# Reading a minibinder's interface through its substitutions

Our target was the Type I restriction enzyme R protein N-terminal domain-containing protein.

Target sequence: MQTLNFPTYEFRFKNNENKRYIFDMIRKKFVVLTPEEWVRQHVVHFLLQDRKYPQSLMSVERRIQVNHLTKRYDIVIYRPDGSIFLVVECKAPQVAITQEVFDQIARYNLTLKSENLMVTNGLQHIFYQIDYHRKAYIFLRELPYFYPQNENQKNMTNL

Starting minibinder: MARVYPAPAKYRGAFYIANIEVDEDPKTGKYSVKVLDAWVQLPNGRSVALKAKVKSFSVDEERRIATVNLELEYNGKKFTVRFRFKI

The two are predicted to dock like this:
């Protein structure tokens, strides 16, 4: 498989009927290993291991109805209250990330109101938020922590 | 009047991203350009913040395309990366 611009993760593979499969730990099943699935599985591990996002709040390839249209999102992270913390769109590595791609996701986000957005082809990663007051994107160098860091609480614990 | 444009760029095999603010004075039609922040994405998925300043810019009004040359600094080395985006 092509090397992606992510940390190295351990994956489970199997072969069946001349197809290669990769284990999806969120859907708890083996799925056909495609270039896009390779990217998606890297994102799953990145969010769980590097960003420490809660696994129980992650969904993969979930269908969500938006204004009478159904859209399947690659990865969604929820908050416990049911609001959306992150929406991810995964592309195969050969697919260029263009402005049209993250504009399209932003249009769907007017209804979803996700706090954070991510688009990736596994080689290029775009993390962003929508400033609804300015009607503008804000690109992020890194995705935020799921829980805000609390410097005062940490200091009080040490007292 | 001021809007922030996310702008990716490739330069020598690396992927750069900048948040670029473009302001058009409605009375004069003059543009001003600021870079808010910039970074490079590394092969391991990490990003490194870069010092950035606007070296030059131009706006093609007919095509509605801004071209912004940023001077970036990484490990004391300065270089210029061109960013283009639709306004």
């Amino acid at each position: 498989m092509q090397t992606l611009n992510f940390p190295t993760y351990e994956f489970r593979f199997k072969n069946n009927e001349n197809k290669r499969y990769i284990f999806d730990m969120i859907r708890k099943k083996f799925v056909v290993l495609t270039p896009e699935e390779w990217v998606r599985q890297h994102v799953v591990h990145f969010l769980l291991q590097d960003r420490k996002y809660p696994q129980s709040l992650m969904s993969v390839e979930r269908r969500i109805q938006v204004n009478h249209l159904t859209k399947r999102y690659d990865i969604v992270i929820y908050r416990p209250d049911g609001s959306i913390f992150l929406v991810v769109e995964c592309k195969a590595p050969q697919v260029a990330i263009t402005q049209e791609v993250f504009d399209q996701i932003a249009r769907y986000n007017l209804t979803l109101k996700s706090e954070n957005l991510m688009v990736t082809n596994g080689l290029q990663h775009i993390f962003y938020q929508i400033d609804y007051h300015r009607k503008a994107y804000i690109f992020l160098r890194e995705l935020p922590y799921f829980y805000p860091q609390n410097e005062n609480q940490k200091n009080m614990t040490n007292l | 009047m001021a809007r922030v444009y996310p702008a990716p760029a490739k330069y020598r095999g690396a992927f750069y991203i900048a948040n670029i603010e473009v302001d058009e004075d409605p009375k004069t039609g003059k543009y001003s350009v600021k870079v808010l922040d910039a970074w490079v994405q590394l092969p391991n998925g990490r990003s490194v913040a870069l010092k950035a300043k606007v070296k030059s810019f131009s706006v093609d009004e007919e095509r509605r395309i801004a071209t912004v040359n940023l001077e970036l600094e990484y490990n004391g080395k300065k270089f210029t990366v061109r960013f283009r985006f639709k306004i």

Every structure and every change in binding here came from computation, and none was measured.

## 1. Trp39→Asp/Ala49→Tyr

By the calculation, Trp39→Asp/Ala49→Tyr appeared to compromise binding severely. In the starting binder, our first template, Trp39 on strand 3 lay against target Phe139, Leu140 and Arg141, and Ala49 on strand 4 met that same arginine. The new design could not be placed reliably, and either substitution might have been responsible.

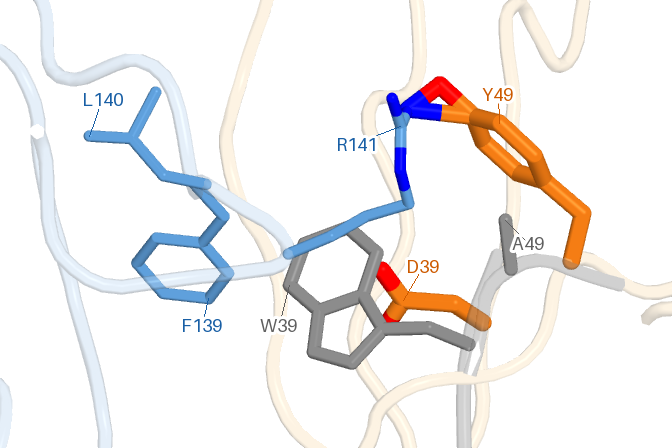
Trp39→Asp/Ala49→Tyr, with old side chains in gray, new ones in orange, and target Phe139, Leu140 and Arg141 in blue. In every panel, a dashed line is a polar contact in that particular model; the text goes by what most predictions agree on, which may be fewer bonds.

## 2. Pro6→Asp/Phe15→Trp

With Pro6→Asp/Phe15→Trp present, the binder's hold was predicted to loosen. Pro6 on strand 1 had rested on target Tyr137 and Phe139, and Phe15 on strand 2 on target Gln124. A charge beside aromatic rings may have been costly, but with paired changes and no trustworthy pose, that remained a guess.

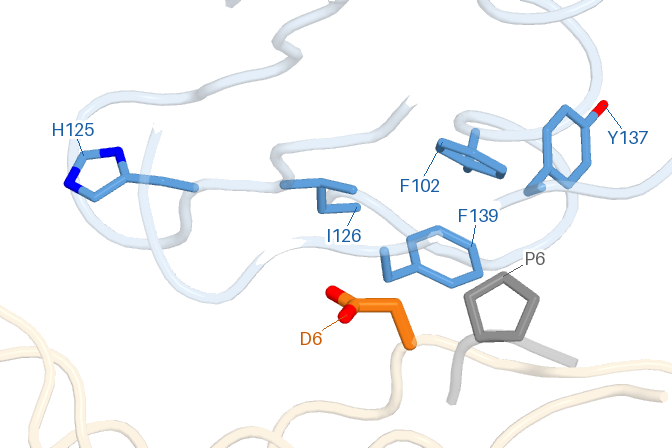
Pro6→Asp among target Phe102, His125, Ile126, Tyr137 and Phe139.

## 3. Trp39→Asp

For modelled binding, Trp39→Asp alone was very harmful. Again no dependable pose emerged, so the first design had not needed its tyrosine to fail. Consider the chemistry: a broad indole can cover target Phe139, Leu140 and the stem of Arg141, which a short, charged aspartate presumably could not.

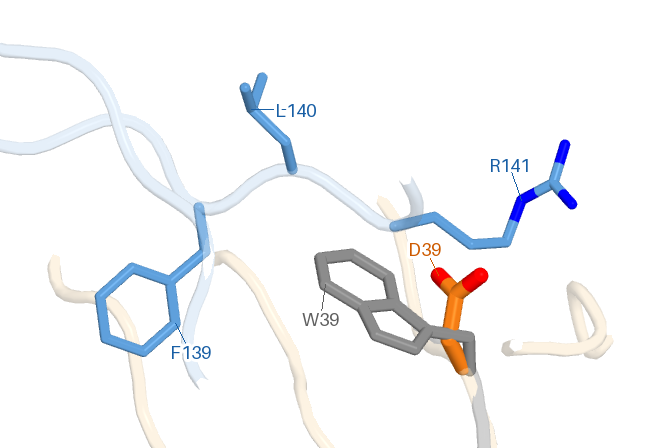
Trp39→Asp laid onto the earlier pose, beside target Phe139, Leu140 and Arg141.

## 4. Ile17→Leu/Ala49→Arg

Grafting Ile17→Leu/Ala49→Arg onto the template loosened its predicted grip. On strand 2, Leu17 kept isoleucine's contacts with target Ile126 and Phe139 and added Phe102. Arg49, however, only grazed target Arg141, where alanine had sat snugly, perhaps because like charges repel. The binder shifted, and its Asn19 traded a hydrogen bond to the target backbone at Phe139 for one at Tyr137.

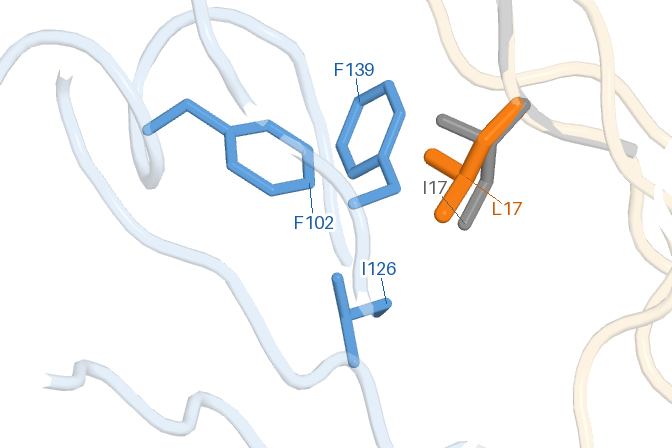
Ile17→Leu near target Phe102, Ile126 and Phe139, with the old binder laid onto the new pose.

## 5. Ile17→Leu

In the prediction, Ile17→Leu alone appeared to boost binding greatly, and this design became the template. Leu17 kept target Phe139 and let go of Ile126. Meanwhile binder Val4 and Pro6 reached target Ile138, and binder Pro8 reached target Phe102, although binder Pro43 lost its backbone bond to target Phe6.

Moving the side chain's branch point may have let strand 1 settle. Notice, too, that this implicated Arg49 in the previous loss.

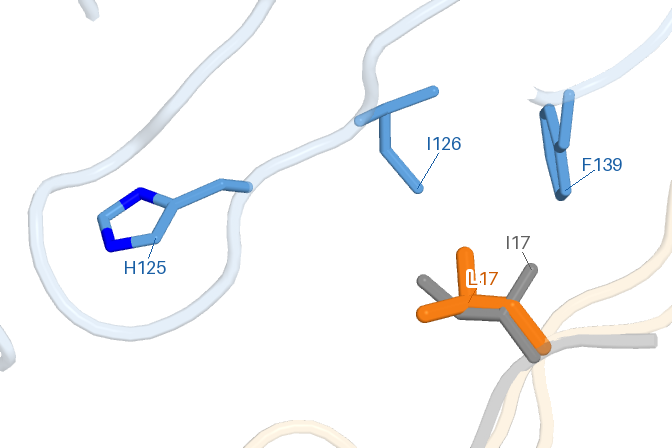
Ile17→Leu beside target His125, Ile126 and Phe139.

## 6. Asn44→Asp/Ser47→Thr

Given Asn44→Asp/Ser47→Thr, the hold was expected to loosen sharply. The backbone of loop residue Asn44 had hydrogen-bonded to target Asn5; Asp44 merely brushed that region, and binder Leu42 and Gly45 lost their bonds to Asn5 too. On strand 4, Thr47 scarcely reached target Arg141, serine's former partner. Either change could have unseated this edge.

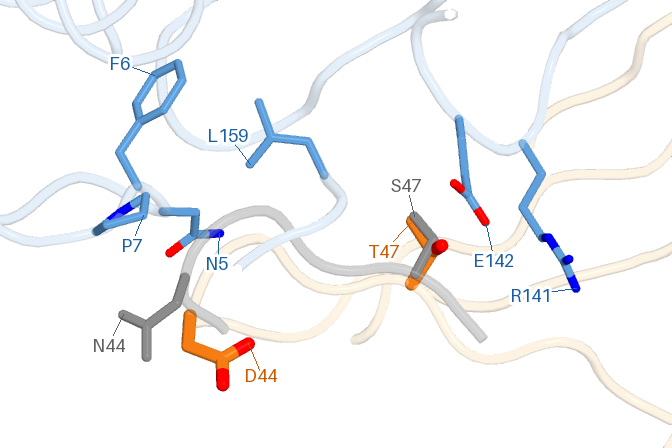
Asn44→Asp/Ser47→Thr with target Asn5, Phe6, Pro7, Arg141, Glu142 and Leu159.

## 7. Asn44→Thr/Ser47→Tyr

For computed binding, Asn44→Thr/Ser47→Tyr was highly damaging. Thr44 lost the backbone bond to target Asn5. Tyr47 left target Arg141 and bonded to the backbone of target His125, while binder Gln41 lost its own bond there. The long phenol may have displaced an existing partner, though its effect was not isolated.

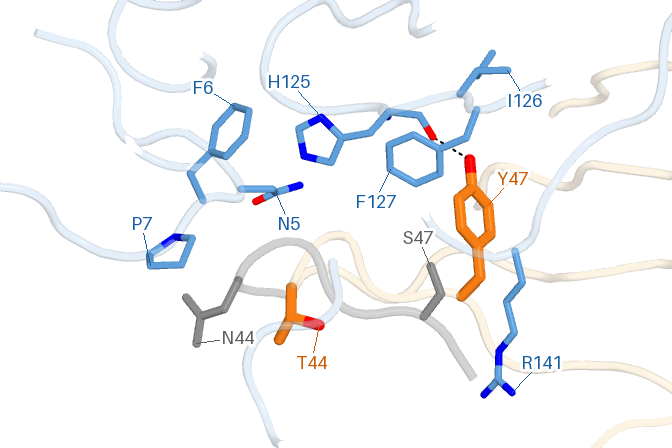
Asn44→Thr/Ser47→Tyr amid target residues including Asn5, His125 and Arg141.

## 8. Val4→Ile/Asn44→Gly

Adding Val4→Ile/Asn44→Gly improved the predicted grip, and both substitutions joined the template. Ile4 on strand 1 met target Ile138 as valine had, and Gly44 kept the backbone bond to target Asn5, although binder Gly45 lost its bond to that residue's backbone. A larger hydrophobe or a more pliable turn might have helped, but the contacts did not explain the gain.

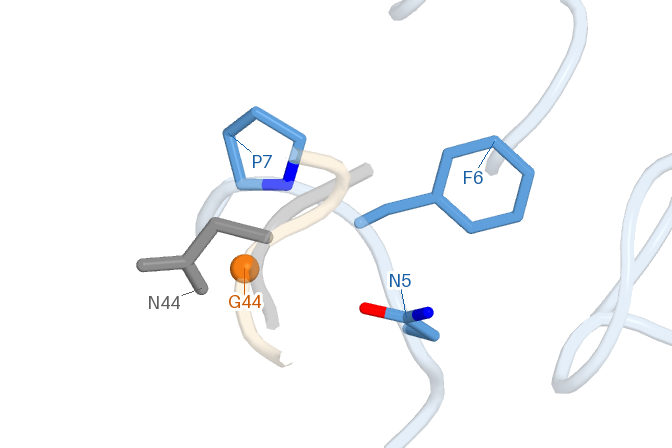
Asn44→Gly beside target Asn5, Phe6 and Pro7.

## 9. Lys10→Ile/Gly45→Ala

As modelled, Lys10→Ile/Gly45→Ala appeared to strengthen binding, and both were carried forward. Position 10 on strand 1 hardly touched target Gln124 before or after. Ala45 on strand 4 kept a backbone bond to target Asn5 and set its new methyl against target Phe6 and Phe46. Covering those rings was a plausible benefit, but neither substitution was tested alone.

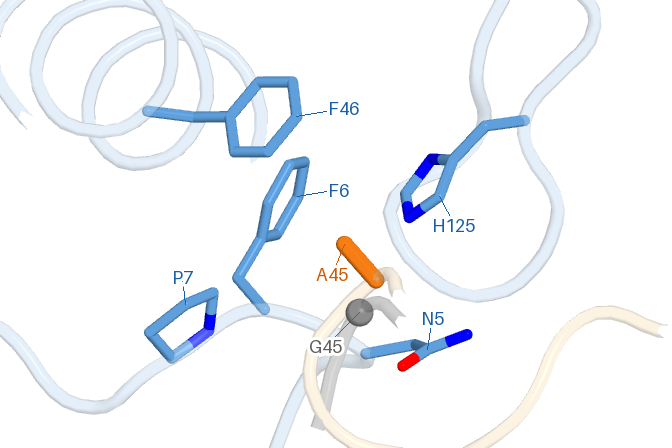
Gly45→Ala with target Asn5, Phe6, Pro7, Phe46 and His125.

## 10. Ala18→Ile/Leu42→Gln

With Ala18→Ile/Leu42→Gln in place, the hold was predicted to stay about level, so the template stood. Position 18 on strand 2 still only skimmed target Phe139. Position 42 on strand 3 still bonded to target Asn5 through its backbone, which probably made the side chain's identity secondary.

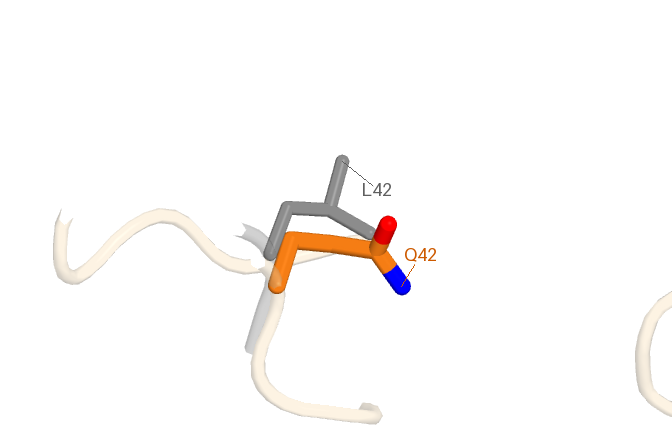
Leu42→Gln, with no target residue near enough to draw.

## 11. Pro6→Ser

For predicted binding, Pro6→Ser was inconsequential, and it was not kept. Serine preserved proline's contacts with target Tyr137, Ile138 and Phe139 and added a hydrogen bond to the Phe139 backbone. Why no gain? Losses elsewhere may have offset it, including binder Asn19's packing against that phenylalanine.

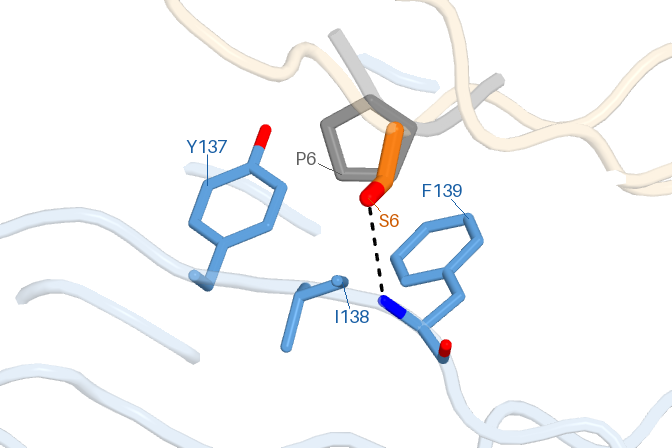
Pro6→Ser against target Tyr137, Ile138 and Phe139.

## 12. Gly44→Asn/Ala45→Val

Putting Gly44→Asn/Ala45→Val into the template left its computed grip essentially unchanged, and neither was retained. Both positions kept their backbone bonds to target Asn5. Asn44 added contact with target Phe6 and Pro7, and Val45 with target His125, while binder Ser47 lost its bond to the target Arg141 backbone. Touching more residues brought no net benefit.

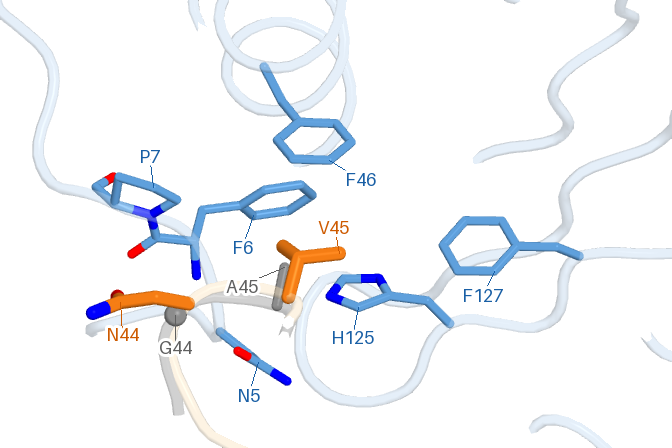
Gly44→Asn/Ala45→Val near target Asn5, Phe6, Pro7, Phe46, His125 and Phe127.

## 13. Ile4→Tyr/Ser47→Trp

By the calculation, Ile4→Tyr/Ser47→Trp appeared to weaken binding drastically. Tyr4 gave up target Ile138 and found no lasting partner. Trp47 spread over target Phe127, Phe139 and Arg141, bonding to the backbone of His125 instead of Arg141. The binder moved, and its Pro6 came away from target Tyr137, Ile138 and Phe139. Bulk at either site may have pried strand 1 loose.

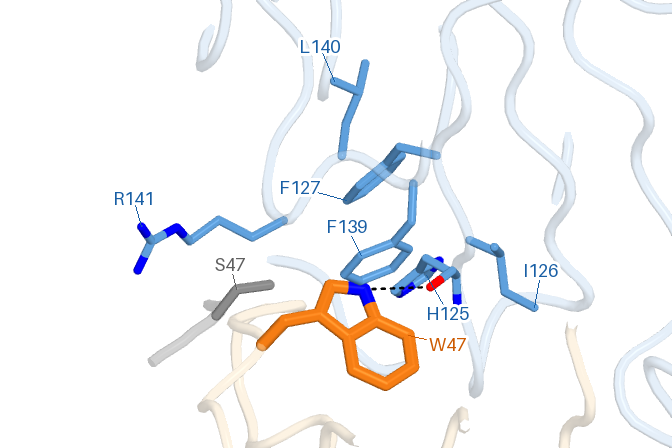
Ser47→Trp among target residues including His125, Phe127, Phe139 and Arg141.

## 14. Ala18→Met

With Ala18→Met present, the hold was expected to remain much the same, and the template kept alanine. Methionine, like alanine and isoleucine before it, made only glancing contact with target Phe139. Extra hydrophobic bulk here apparently had little target surface to cover.

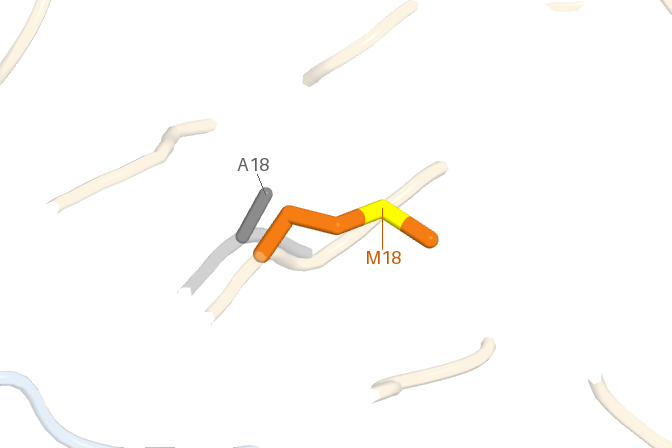
Ala18→Met, with no target residue within drawing range.

## 15. Pro6→Val/Leu17→Met

For modelled binding, Pro6→Val/Leu17→Met was very harmful. Val6 retained target Phe139 but lost Tyr137 and Ile138. Met17 exchanged target Phe139 for Ile126, and binder Pro8 came off target Phe102 and Phe139. Both replacements were hydrophobic, so the trouble probably lay in shape, at one site or both.

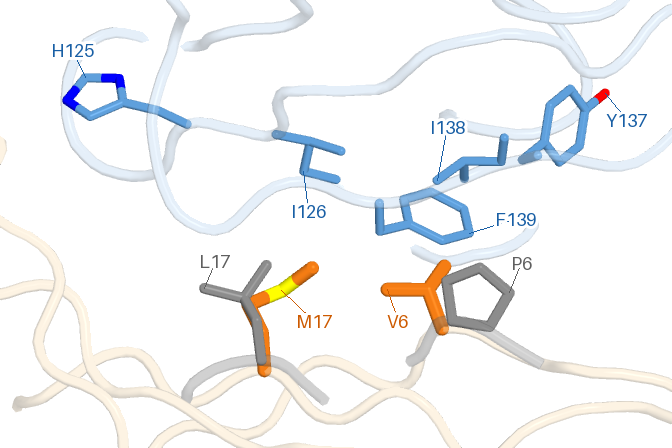
Pro6→Val/Leu17→Met with target His125, Ile126, Tyr137, Ile138 and Phe139.

## 16. Asn19→Leu/Ala45→Asn

Grafting on Asn19→Leu/Ala45→Asn greatly loosened the template's predicted grip. Asn19 on strand 2 had touched target Ile138 and Phe139 and hydrogen-bonded to the latter's backbone. Leucine, whose side chain cannot make that bond, kept only the Phe139 packing. Asn45 put a polar amide against target Phe6 and Phe46 and reached His125, and the pose shifted. Either swap of polarity could have been costly.

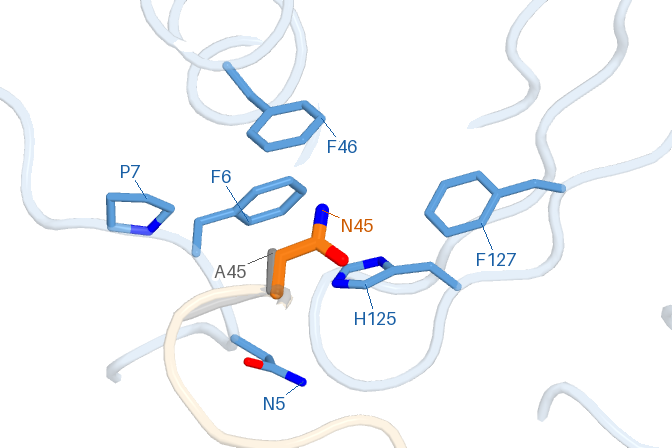
Ala45→Asn beside target Asn5, Phe6, Pro7, Phe46, His125 and Phe127.

## 17. Gly44→Lys

In the prediction, Gly44→Lys appeared to be neutral, and glycine stayed. Lysine leaned on target Phe6 and Pro7 while preserving the backbone bond to Asn5. As with asparagine, that bond seemed to matter more than added side-chain contact.

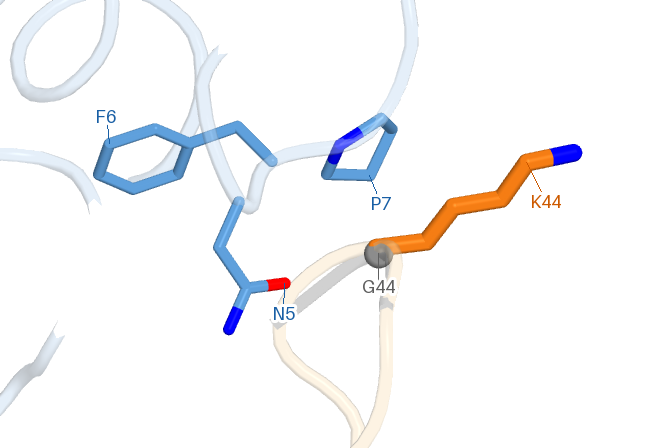
Gly44→Lys next to target Asn5, Phe6 and Pro7.

## 18. Ala7→Met

Given Ala7→Met, the hold was predicted to stay about the same, and the template was unchanged. Ala7 on strand 1 had hardly reached target Phe139. Methionine met target Gln99, but binder Lys86 lost its backbone bond to that glutamine and binder Pro8 left target Phe102, apparently an even trade.

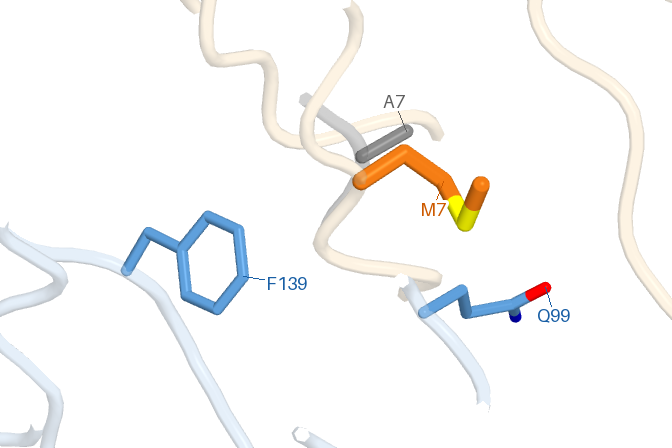
Ala7→Met with target Gln99 and Phe139.

## What this target wants from a binder

The best design was therefore the ninth, predicted to bind far better than the start. It carried Val4→Ile/Lys10→Ile/Ile17→Leu/Asn44→Gly/Gly45→Ala.

Final sequence: MARIYPAPAIYRGAFYLANIEVDEDPKTGKYSVKVLDAWVQLPGARSVALKAKVKSFSVDEERRIATVNLELEYNGKKFTVRFRFKI

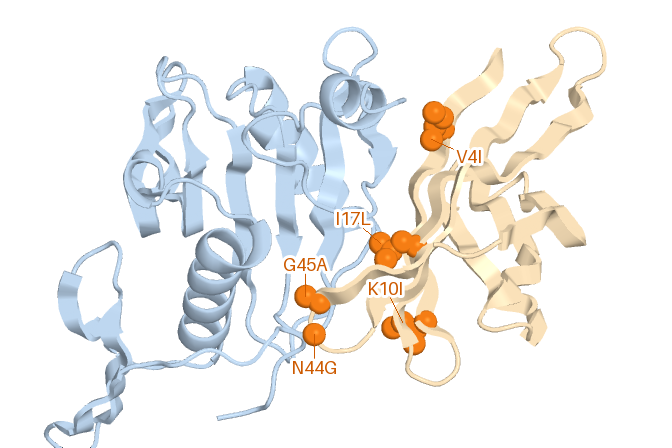
The whole final complex, target in pale blue and binder in pale orange, with side chains that differ from the start as orange spheres.

So what should we take away? The predictions favored a close fit around target Phe139. The clearest evidence supported the binder's broad aromatic Trp39 over aspartate, and Leu17 over isoleucine. Around them, binder position 6 accepted compact proline or serine, Asn19 supplied a hydrogen bond to the target backbone, and Ile4, Pro8 and Phe15 offered nonpolar surface to target Ile138, Phe102 and Ile126, respectively.

At the edges, the favored designs kept binder Gln41 bonded to target His125, and the backbone of binder positions 42, 44 and 45 bonded to target Asn5. Position 44 accommodated glycine, asparagine or lysine, and alanine or valine at 45 suited target Phe6 and Phe46. Beside target Arg141, the predictions favored the binder's small Ser47 and Ala49.

They argued against aspartate at binder position 39 and arginine at 49. More tentatively, because these came only in pairs, they disfavored larger residues at 47, tyrosine at 4, aspartate or valine at 6, methionine at 17, leucine at 19 and asparagine at 45. Above all, they favored added contacts that left the packing around target Phe139 intact.